The target is cysteine dioxygenase from Chrysomeloidea.

Target sequence: MSLREYDSEVALCRARQEEDEFDLKFYKQMGDGLPVINDLSDLMRQLRLIFDSDDNHVNIELVRYCMKAYKSNPADWKKYAKFDRYRYTRNLVDSGNGKYNLMALCWGEGHGSGIHDHQNSHCFMKMLQGSLQEIRFAWPEAEGEEMKEVGRTIMKTNDICYINEFWKIMPSEIATIRESLRINSS

Starting binder: QYLTRLRAYNPNLTDADVTWADDPDFSKPDVNVAKGGEKYEPTENSVIALLVYIKPGTTVRLPDGTIVRV

In silico complex, binder last:
Amino acid sequence: MSLREYDSEVALCRARQEEDEFDLKFYKQMGDGLPVINDLSDLMRQLRLIFDSDDNHVNIELVRYCMKAYKSNPADWKKYAKFDRYRYTRNLVDSGNGKYNLMALCWGEGHGSGIHDHQNSHCFMKMLQGSLQEIRFAWPEAEGEEMKEVGRTIMKTNDICYINEFWKIMPSEIATIRESLRINSS
Amino acid sequence: QYLTRLRAYNPNLTDADVTWADDPDFSKPDVNVAKGGEKYEPTENSVIALLVYIKPGTTVRLPDGTIVRV
């Protein structure tokens, strides 16, 4: 099976160009009455409302809209941005009503993540400071084959994406430190 | 799960490779970063992201109106 085509909007991290096209469709559909997000507190409140809907189903487009509408302000999130010298960190901002976690992810210089799978989980990620390089890999076709890179996307401050595939995430503004799966190491 | 497939396709993987390859689990935020690691002052090159992790079992409505369980 080829991972060349990611057809589900829920299941894919969209490229920036596709993200712009999605925004146009979303605005045409929603019209008036969209939430106004002036700060992180507004975002947190709106997320709680979205995830506590009476029908018990979450409108993914509203989550994406609210995440996009929030414009990063360091005064809002600095207290959650705790860094570790040796690895990136995941800092809880709000646990919501049990249906989601809102977290601040912090990478120091040279930090990255290994190649990993997001199966059975769905994430919206928004850049608050700096840039990340998302590197996508295809699952090998046969045993012993290396995972093949199938694409790259640079995410800049205030960009968002929806993540649920194999990804290697690394800051694009930091000197290249490659965290790759060590195949054939001894 | 992907670890099992990786071992099948890459028999020389070590436990160190596995531990590194399994990061991260977004359902489990780090609660004691300062205790578990050396404190690090951010620079202008530091990268920060906000993440919404939708927990398994949550029912969502897709853009086309379809309702699915995550």

All structures and binding effects here are computed, and however plausible, none has been measured.

## Positions 39 and 40

What happens when the starting binder, our first reference, takes Lys39 to Glu and Tyr40 to Glu? Predicted binding is unchanged. Glu39 forms a salt bridge with target Lys82, while Glu40 gives up the tyrosine's packing on target Phe83, Asp84 and Arg85 and its hydrogen bond to Glu109. Gain and loss may cancel, and the reference stays.

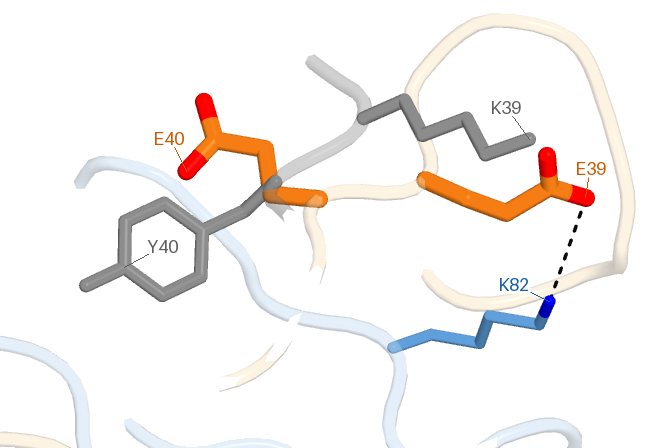
Lys39 to Glu and Tyr40 to Glu near target Lys82, with the old binder overlaid on the new pose, old side chains gray, new ones orange and target residues blue. The close-ups each come from a single predicted structure, whose polar contacts are dashed; some don't hold up in repeat predictions, and the text doesn't count them.

## Positions 2 and 25

How does the binder fare with Tyr2 to Arg and Asp25 to Tyr? Predicted affinity holds steady, so neither is kept. Arg2 only grazes target Asp117, where the tyrosine lay against His116, Asp117 and Trp139. Tyr25 adds packing on target Arg87 and Arg90, perhaps compensating.

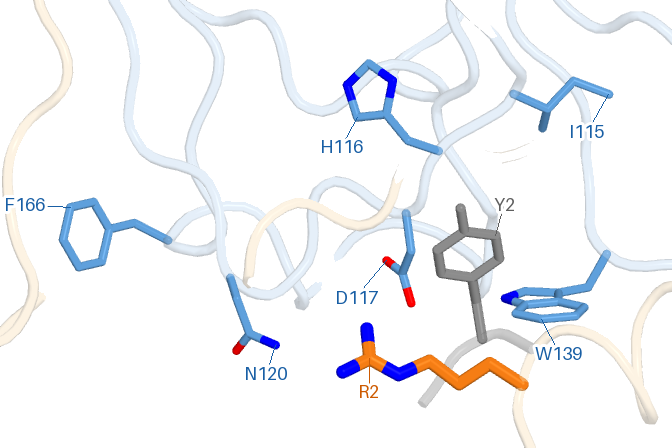
Tyr2 to Arg, with target His116, Asp117 and Trp139.

## Positions 24 and 33

Do Pro24 to Arg and Val33 to Ala make a difference? Predicted binding stays level, and the reference stands. Arg24 loses the proline's contact with target His116, and Ala33 no longer reaches target Asp84 or Thr89. These loop contacts appear dispensable.

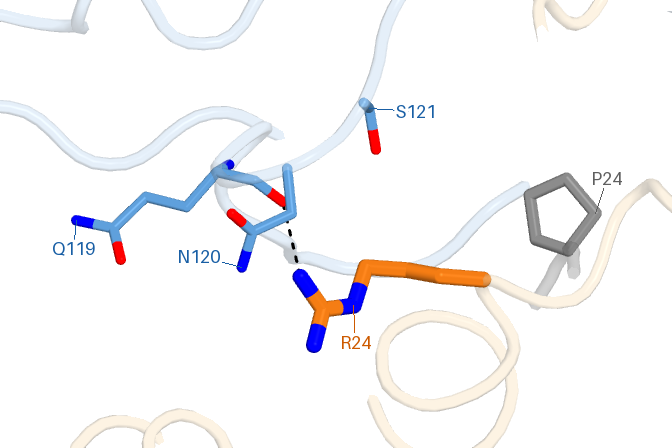
Pro24 to Arg near target Gln119, Asn120 and Ser121, with the old binder overlaid on the new pose.

## Positions 4 and 49

What follows from Thr4 to Val and Ala49 to Asp? Predicted affinity is higher, and this mutant becomes the reference. Thr4 had no stable contact, but Val4, in the binder's first strand, packs on target His116 and Glu134 and pairs backbones with His116. The pose shifts, and binder Leu3 now pairs with target Phe137.

In the second strand, Asp49 keeps the alanine's backbone pairing with target Leu105 and hydrogen-bonds to Trp107, which the alanine only packed against. Valine favors strands, and the tryptophan may satisfy a carboxylate in otherwise greasy surroundings, but neither mutation can be credited alone.

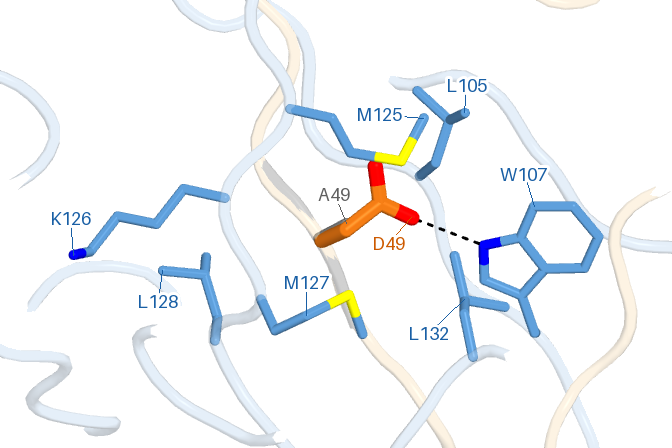
Ala49 to Asp, with target Leu105, Trp107, Met125, Met127 and Leu132.

## Positions 31 and 44

Does the new reference respond to Val31 to Met and Glu44 to Thr? Its predicted affinity is much the same, and both are dropped. Met31 trades packing on target Arg90 for backbone hydrogen bonding to it. Loop position 44, previously without a partner, merely brushes target Gln129.

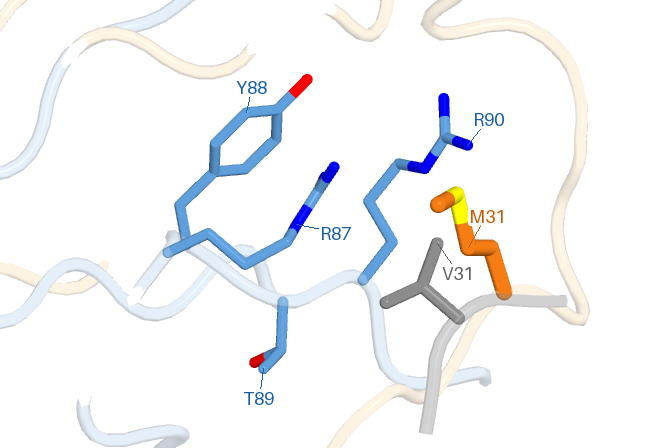
Val31 to Met, with target Arg87, Tyr88, Thr89 and Arg90.

## Positions 9 and 32

What about Tyr9 to Leu with Asn32 to Gly? The pair leaves predicted binding unchanged and is set aside. Leu9 retains the backbone pairing with target Ser131 and the packing on Gln133 and Ile154, losing Leu132, so an aromatic ring seems unnecessary. Binder position 32 hardly meets the target either way.

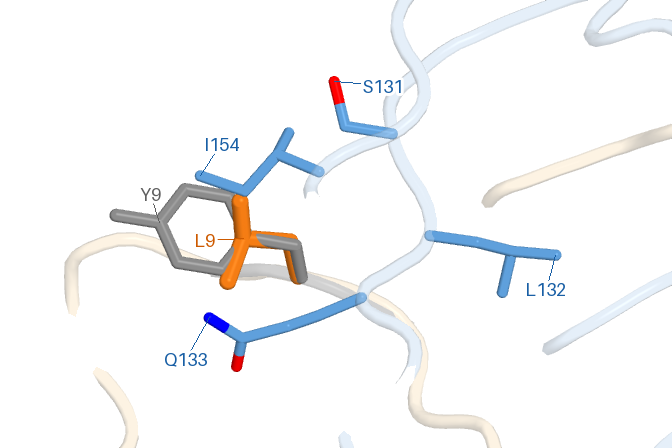
Tyr9 to Leu, with target Ser131, Leu132, Gln133 and Ile154.

## Positions 49 and 62

How do Asp49 to Met and Leu62 to Val play out? Predicted affinity is far lower, and the reference is retained. The pose shifts: Met49 abandons the hydrogen bonds to target Leu105 and Trp107, pairing instead with Lys126 and packing on Leu40, Leu102 and Leu128. This resembles the former role of binder Leu50, suggesting that the strand slips out of register. The shorter Val62 also loses target Trp167, so either mutation could be responsible.

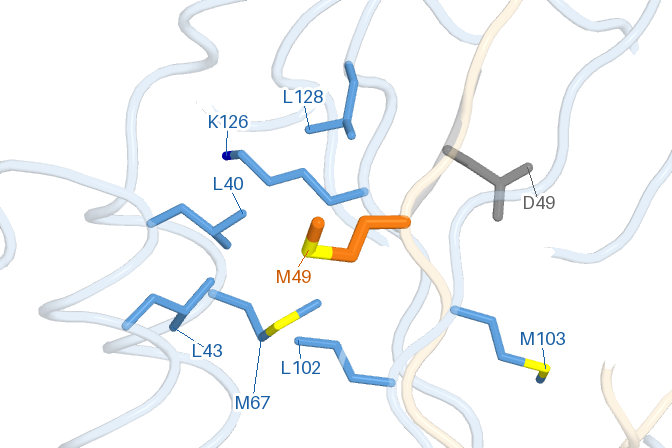
Asp49 to Met, with target Leu40, Leu102, Lys126 and Leu128.

## Positions 51 and 63

What do Leu51 to Ile and Pro63 to Gly bring? Predicted binding barely moves, and the reference stays. Ile51 preserves the backbone pairing with target Met103 and hydrophobic packing on Leu105, Cys123 and Met125, so this strand site seems to accept either shape. Gly63 loses the proline's packing on target Glu61 and Trp167 without evident cost.

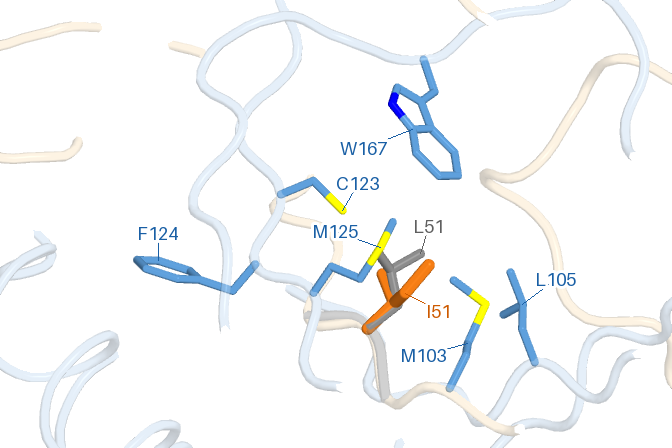
Leu51 to Ile, with target Met103, Leu105, Cys123 and Met125.

## Positions 26 and 40

What is the effect of Phe26 to Tyr with Tyr40 to Glu? Predicted affinity is unchanged, and this mutant is not adopted. The ring at loop position 26 moves from target Tyr88 to His116. Glu40 sheds some of the tyrosine's packing but pairs backbones with target Phe83, so contacts seem to be exchanged evenly.

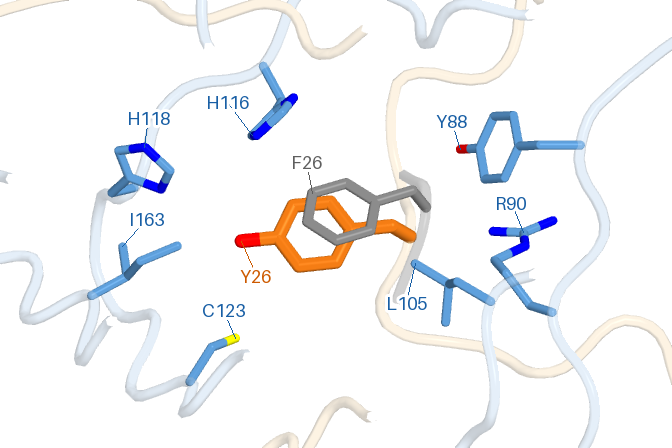
Phe26 to Tyr, with target Tyr88, Arg90 and His116.

## Positions 7 and 52

Where do Arg7 to Glu and Val52 to Ala lead? They leave predicted binding about where it was, and neither is carried forward. Glu7 replaces a like-charge encounter with target Arg152 by a salt bridge. Ala52 keeps its backbone pairing with target Phe124 but loses the valine's reach to Phe51 and Tyr100. Better charge matching may be offset by poorer hydrophobic filling.

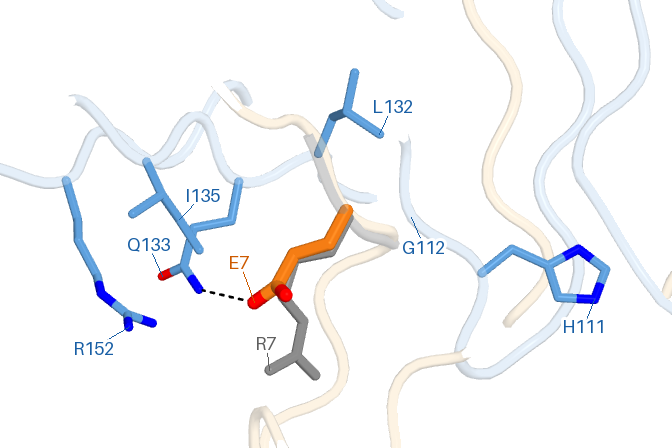
Arg7 to Glu, with target Gln133, Ile135 and Arg152.

## Positions 21 and 40

What comes of Ala21 to Ser with Tyr40 to Glu? Predicted binding is improved, and both enter the reference. Ser21 keeps the loop's backbone pairing with target Gly112 and Gly114 and exchanges packing on Arg87 for Ser113. Nearby, binder Asp23 gains a hydrogen bond to target Tyr88. Glu40 retains only target Phe83.

Since Glu40 brought no gain in earlier pairings, the small polar serine is the likelier contributor, perhaps by settling its loop, though it is not tested alone.

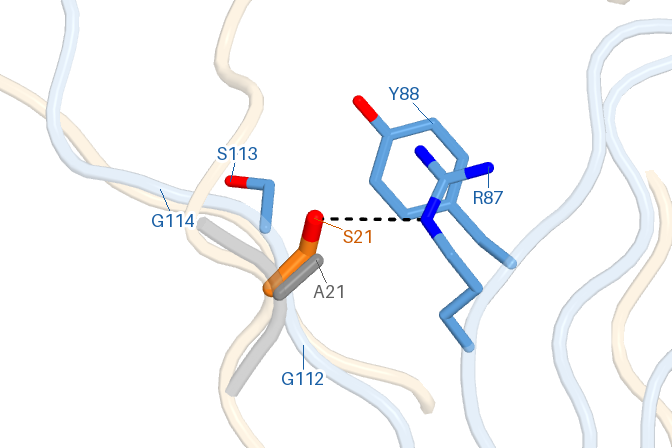
Ala21 to Ser, with target Arg87, Tyr88 and Gly112 to Gly114.

## Positions 3 and 39

How does this reference take Leu3 to Pro and Lys39 to Glu? Predicted binding is sharply reduced, so both are discarded. Leu3 packed on target Ile115, Asp117, Trp139 and Met147 and paired backbones with Phe137. Pro3 holds none of this, the pose shifts, and binder Val4 loses its hydrogen bonds to target His116. Proline lacks a backbone NH, which plausibly disrupts strand pairing. Binder position 39 stays peripheral.

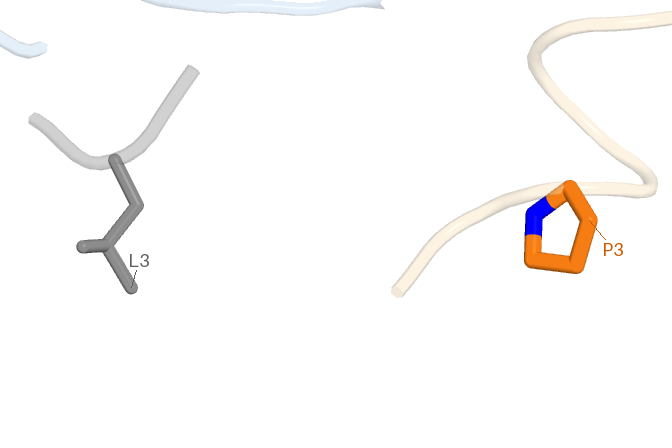
Leu3 to Pro, with the old binder overlaid on the new pose and no target residue near enough to draw.

## Positions 24 and 39

And if Pro24 to Phe accompanies Lys39 to Glu? Predicted affinity is unchanged, as is the reference. Phe24 spreads along target Ser113 to His116 and reaches His118, where proline met only His116. The contacts do not explain why this brings no gain. Glu39 still just skims target Phe83, and its harmlessness here points to Pro3 in the preceding mutant.

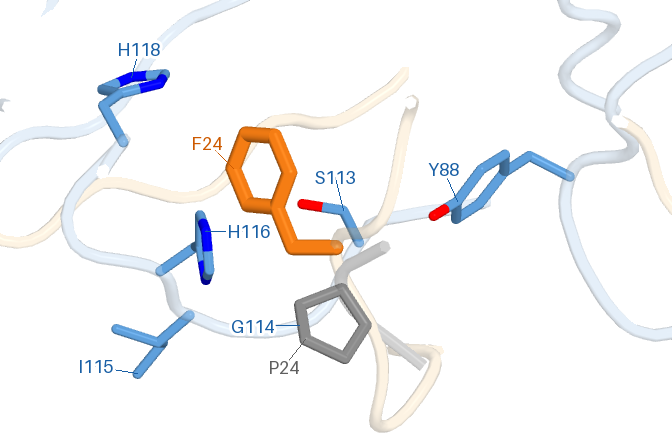
Pro24 to Phe, with target Ser113 to His116 and His118.

## Positions 24 and 48

What results from Pro24 to Phe with Ile48 to Leu? There is no clear change in predicted binding, and neither is kept. Phe24 again covers target Ser113 to His116. Leu48 preserves the strand pairing and the packing on target Trp77, Phe83 and Cys106, exchanging Leu128 for Ala81. Either aliphatic side chain appears to suit this hydrophobic pocket.

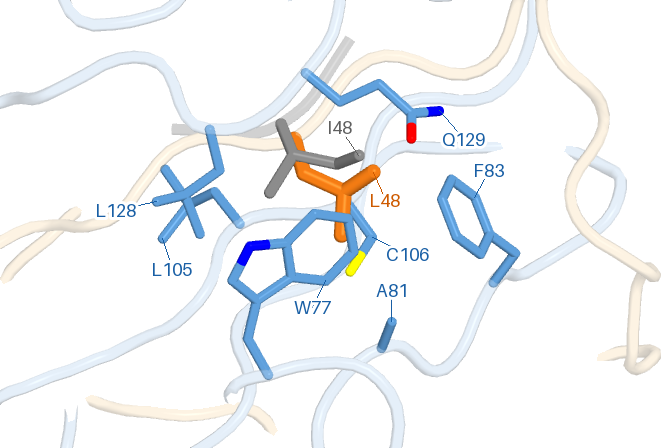
Ile48 to Leu, with target Trp77, Ala81, Phe83, Cys106 and Leu128.

## Positions 3 and 66

What do Leu3 to Pro and Thr66 to Arg do together? Predicted affinity ends up much lower, and the reference stands. Binder position 66 has no stable contact before or after. Pro3 loses the pairing with target Phe137 and only grazes Trp139 as the pose shifts. A similar loss with a different companion mutation strongly implicates the proline.

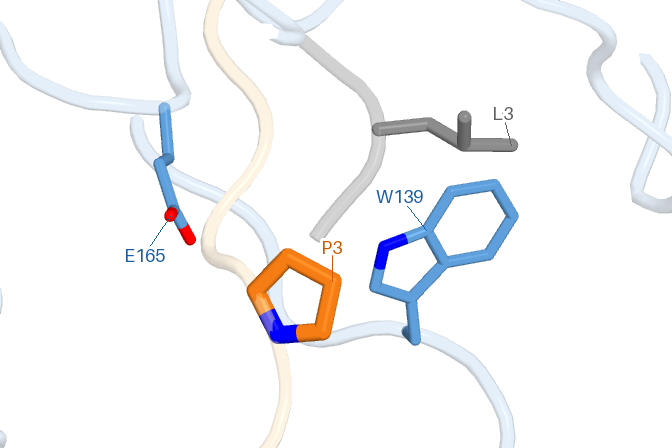
Leu3 to Pro near target Trp139 and Glu165, with the old binder overlaid on the new pose.

## Positions 4 and 62

How do Val4 to Glu and Leu62 to Met fare? Predicted binding is greatly reduced, and both are rejected. Glu4 loses the valine's hydrogen bonds to target His116 and its packing on His116, His118, Glu134 and Arg136. The pose shifts, and binder Leu3 unpairs from target Phe137. Repulsion from target Glu134 is a possible cause, but Met62 also loses the leucine's contact with target Phe166, so the blame is uncertain.

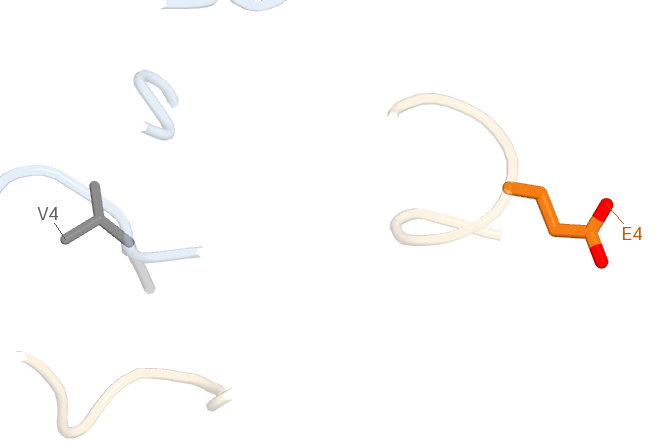
Val4 to Glu, with the old binder overlaid on the new pose and no target residue near enough to draw.

## What this target wants

The best design carries Thr4 to Val, Ala21 to Ser, Tyr40 to Glu and Ala49 to Asp. Its predicted affinity is far higher than the starting binder's, with a confidently modelled interface.

Final binder: QYLVRLRAYNPNLTDADVTWSDDPDFSKPDVNVAKGGEKEEPTENSVIDLLVYIKPGTTVRLPDGTIVRV

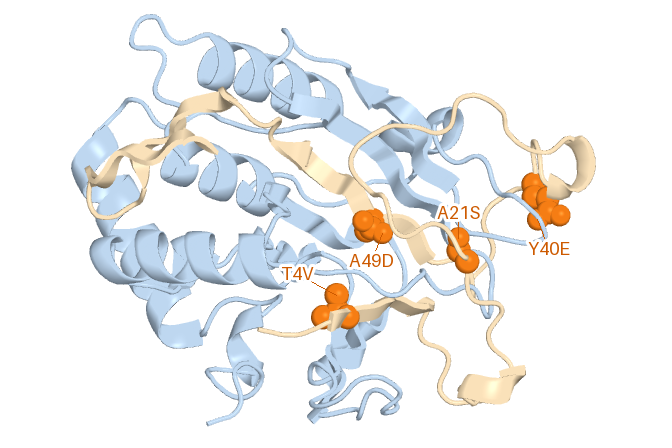
The final complex, with the target pale blue, the binder pale orange and side chains that differ from the start as orange spheres.

The predictions favor binder strands that pair with the target's backbone and add hydrophobic packing. In the first strand, that means Leu3 against target Ile115 and Trp139, and Val4 beside target His116. In the second, it means aliphatic side chains at 48 and 51, where leucine and isoleucine both serve, with Asp49 bonding to target Trp107. They also favor a small residue at binder position 21, preferably serine, and retaining Leu62 against target Phe166.

They most clearly disfavor proline at binder position 3. Glu4, Met49 and replacements of Leu62 also accompany large predicted losses, though their separate effects are unresolved. Binder loop positions 24, 39 and 40 appear tolerant, and extra contacts there do not reliably raise predicted affinity.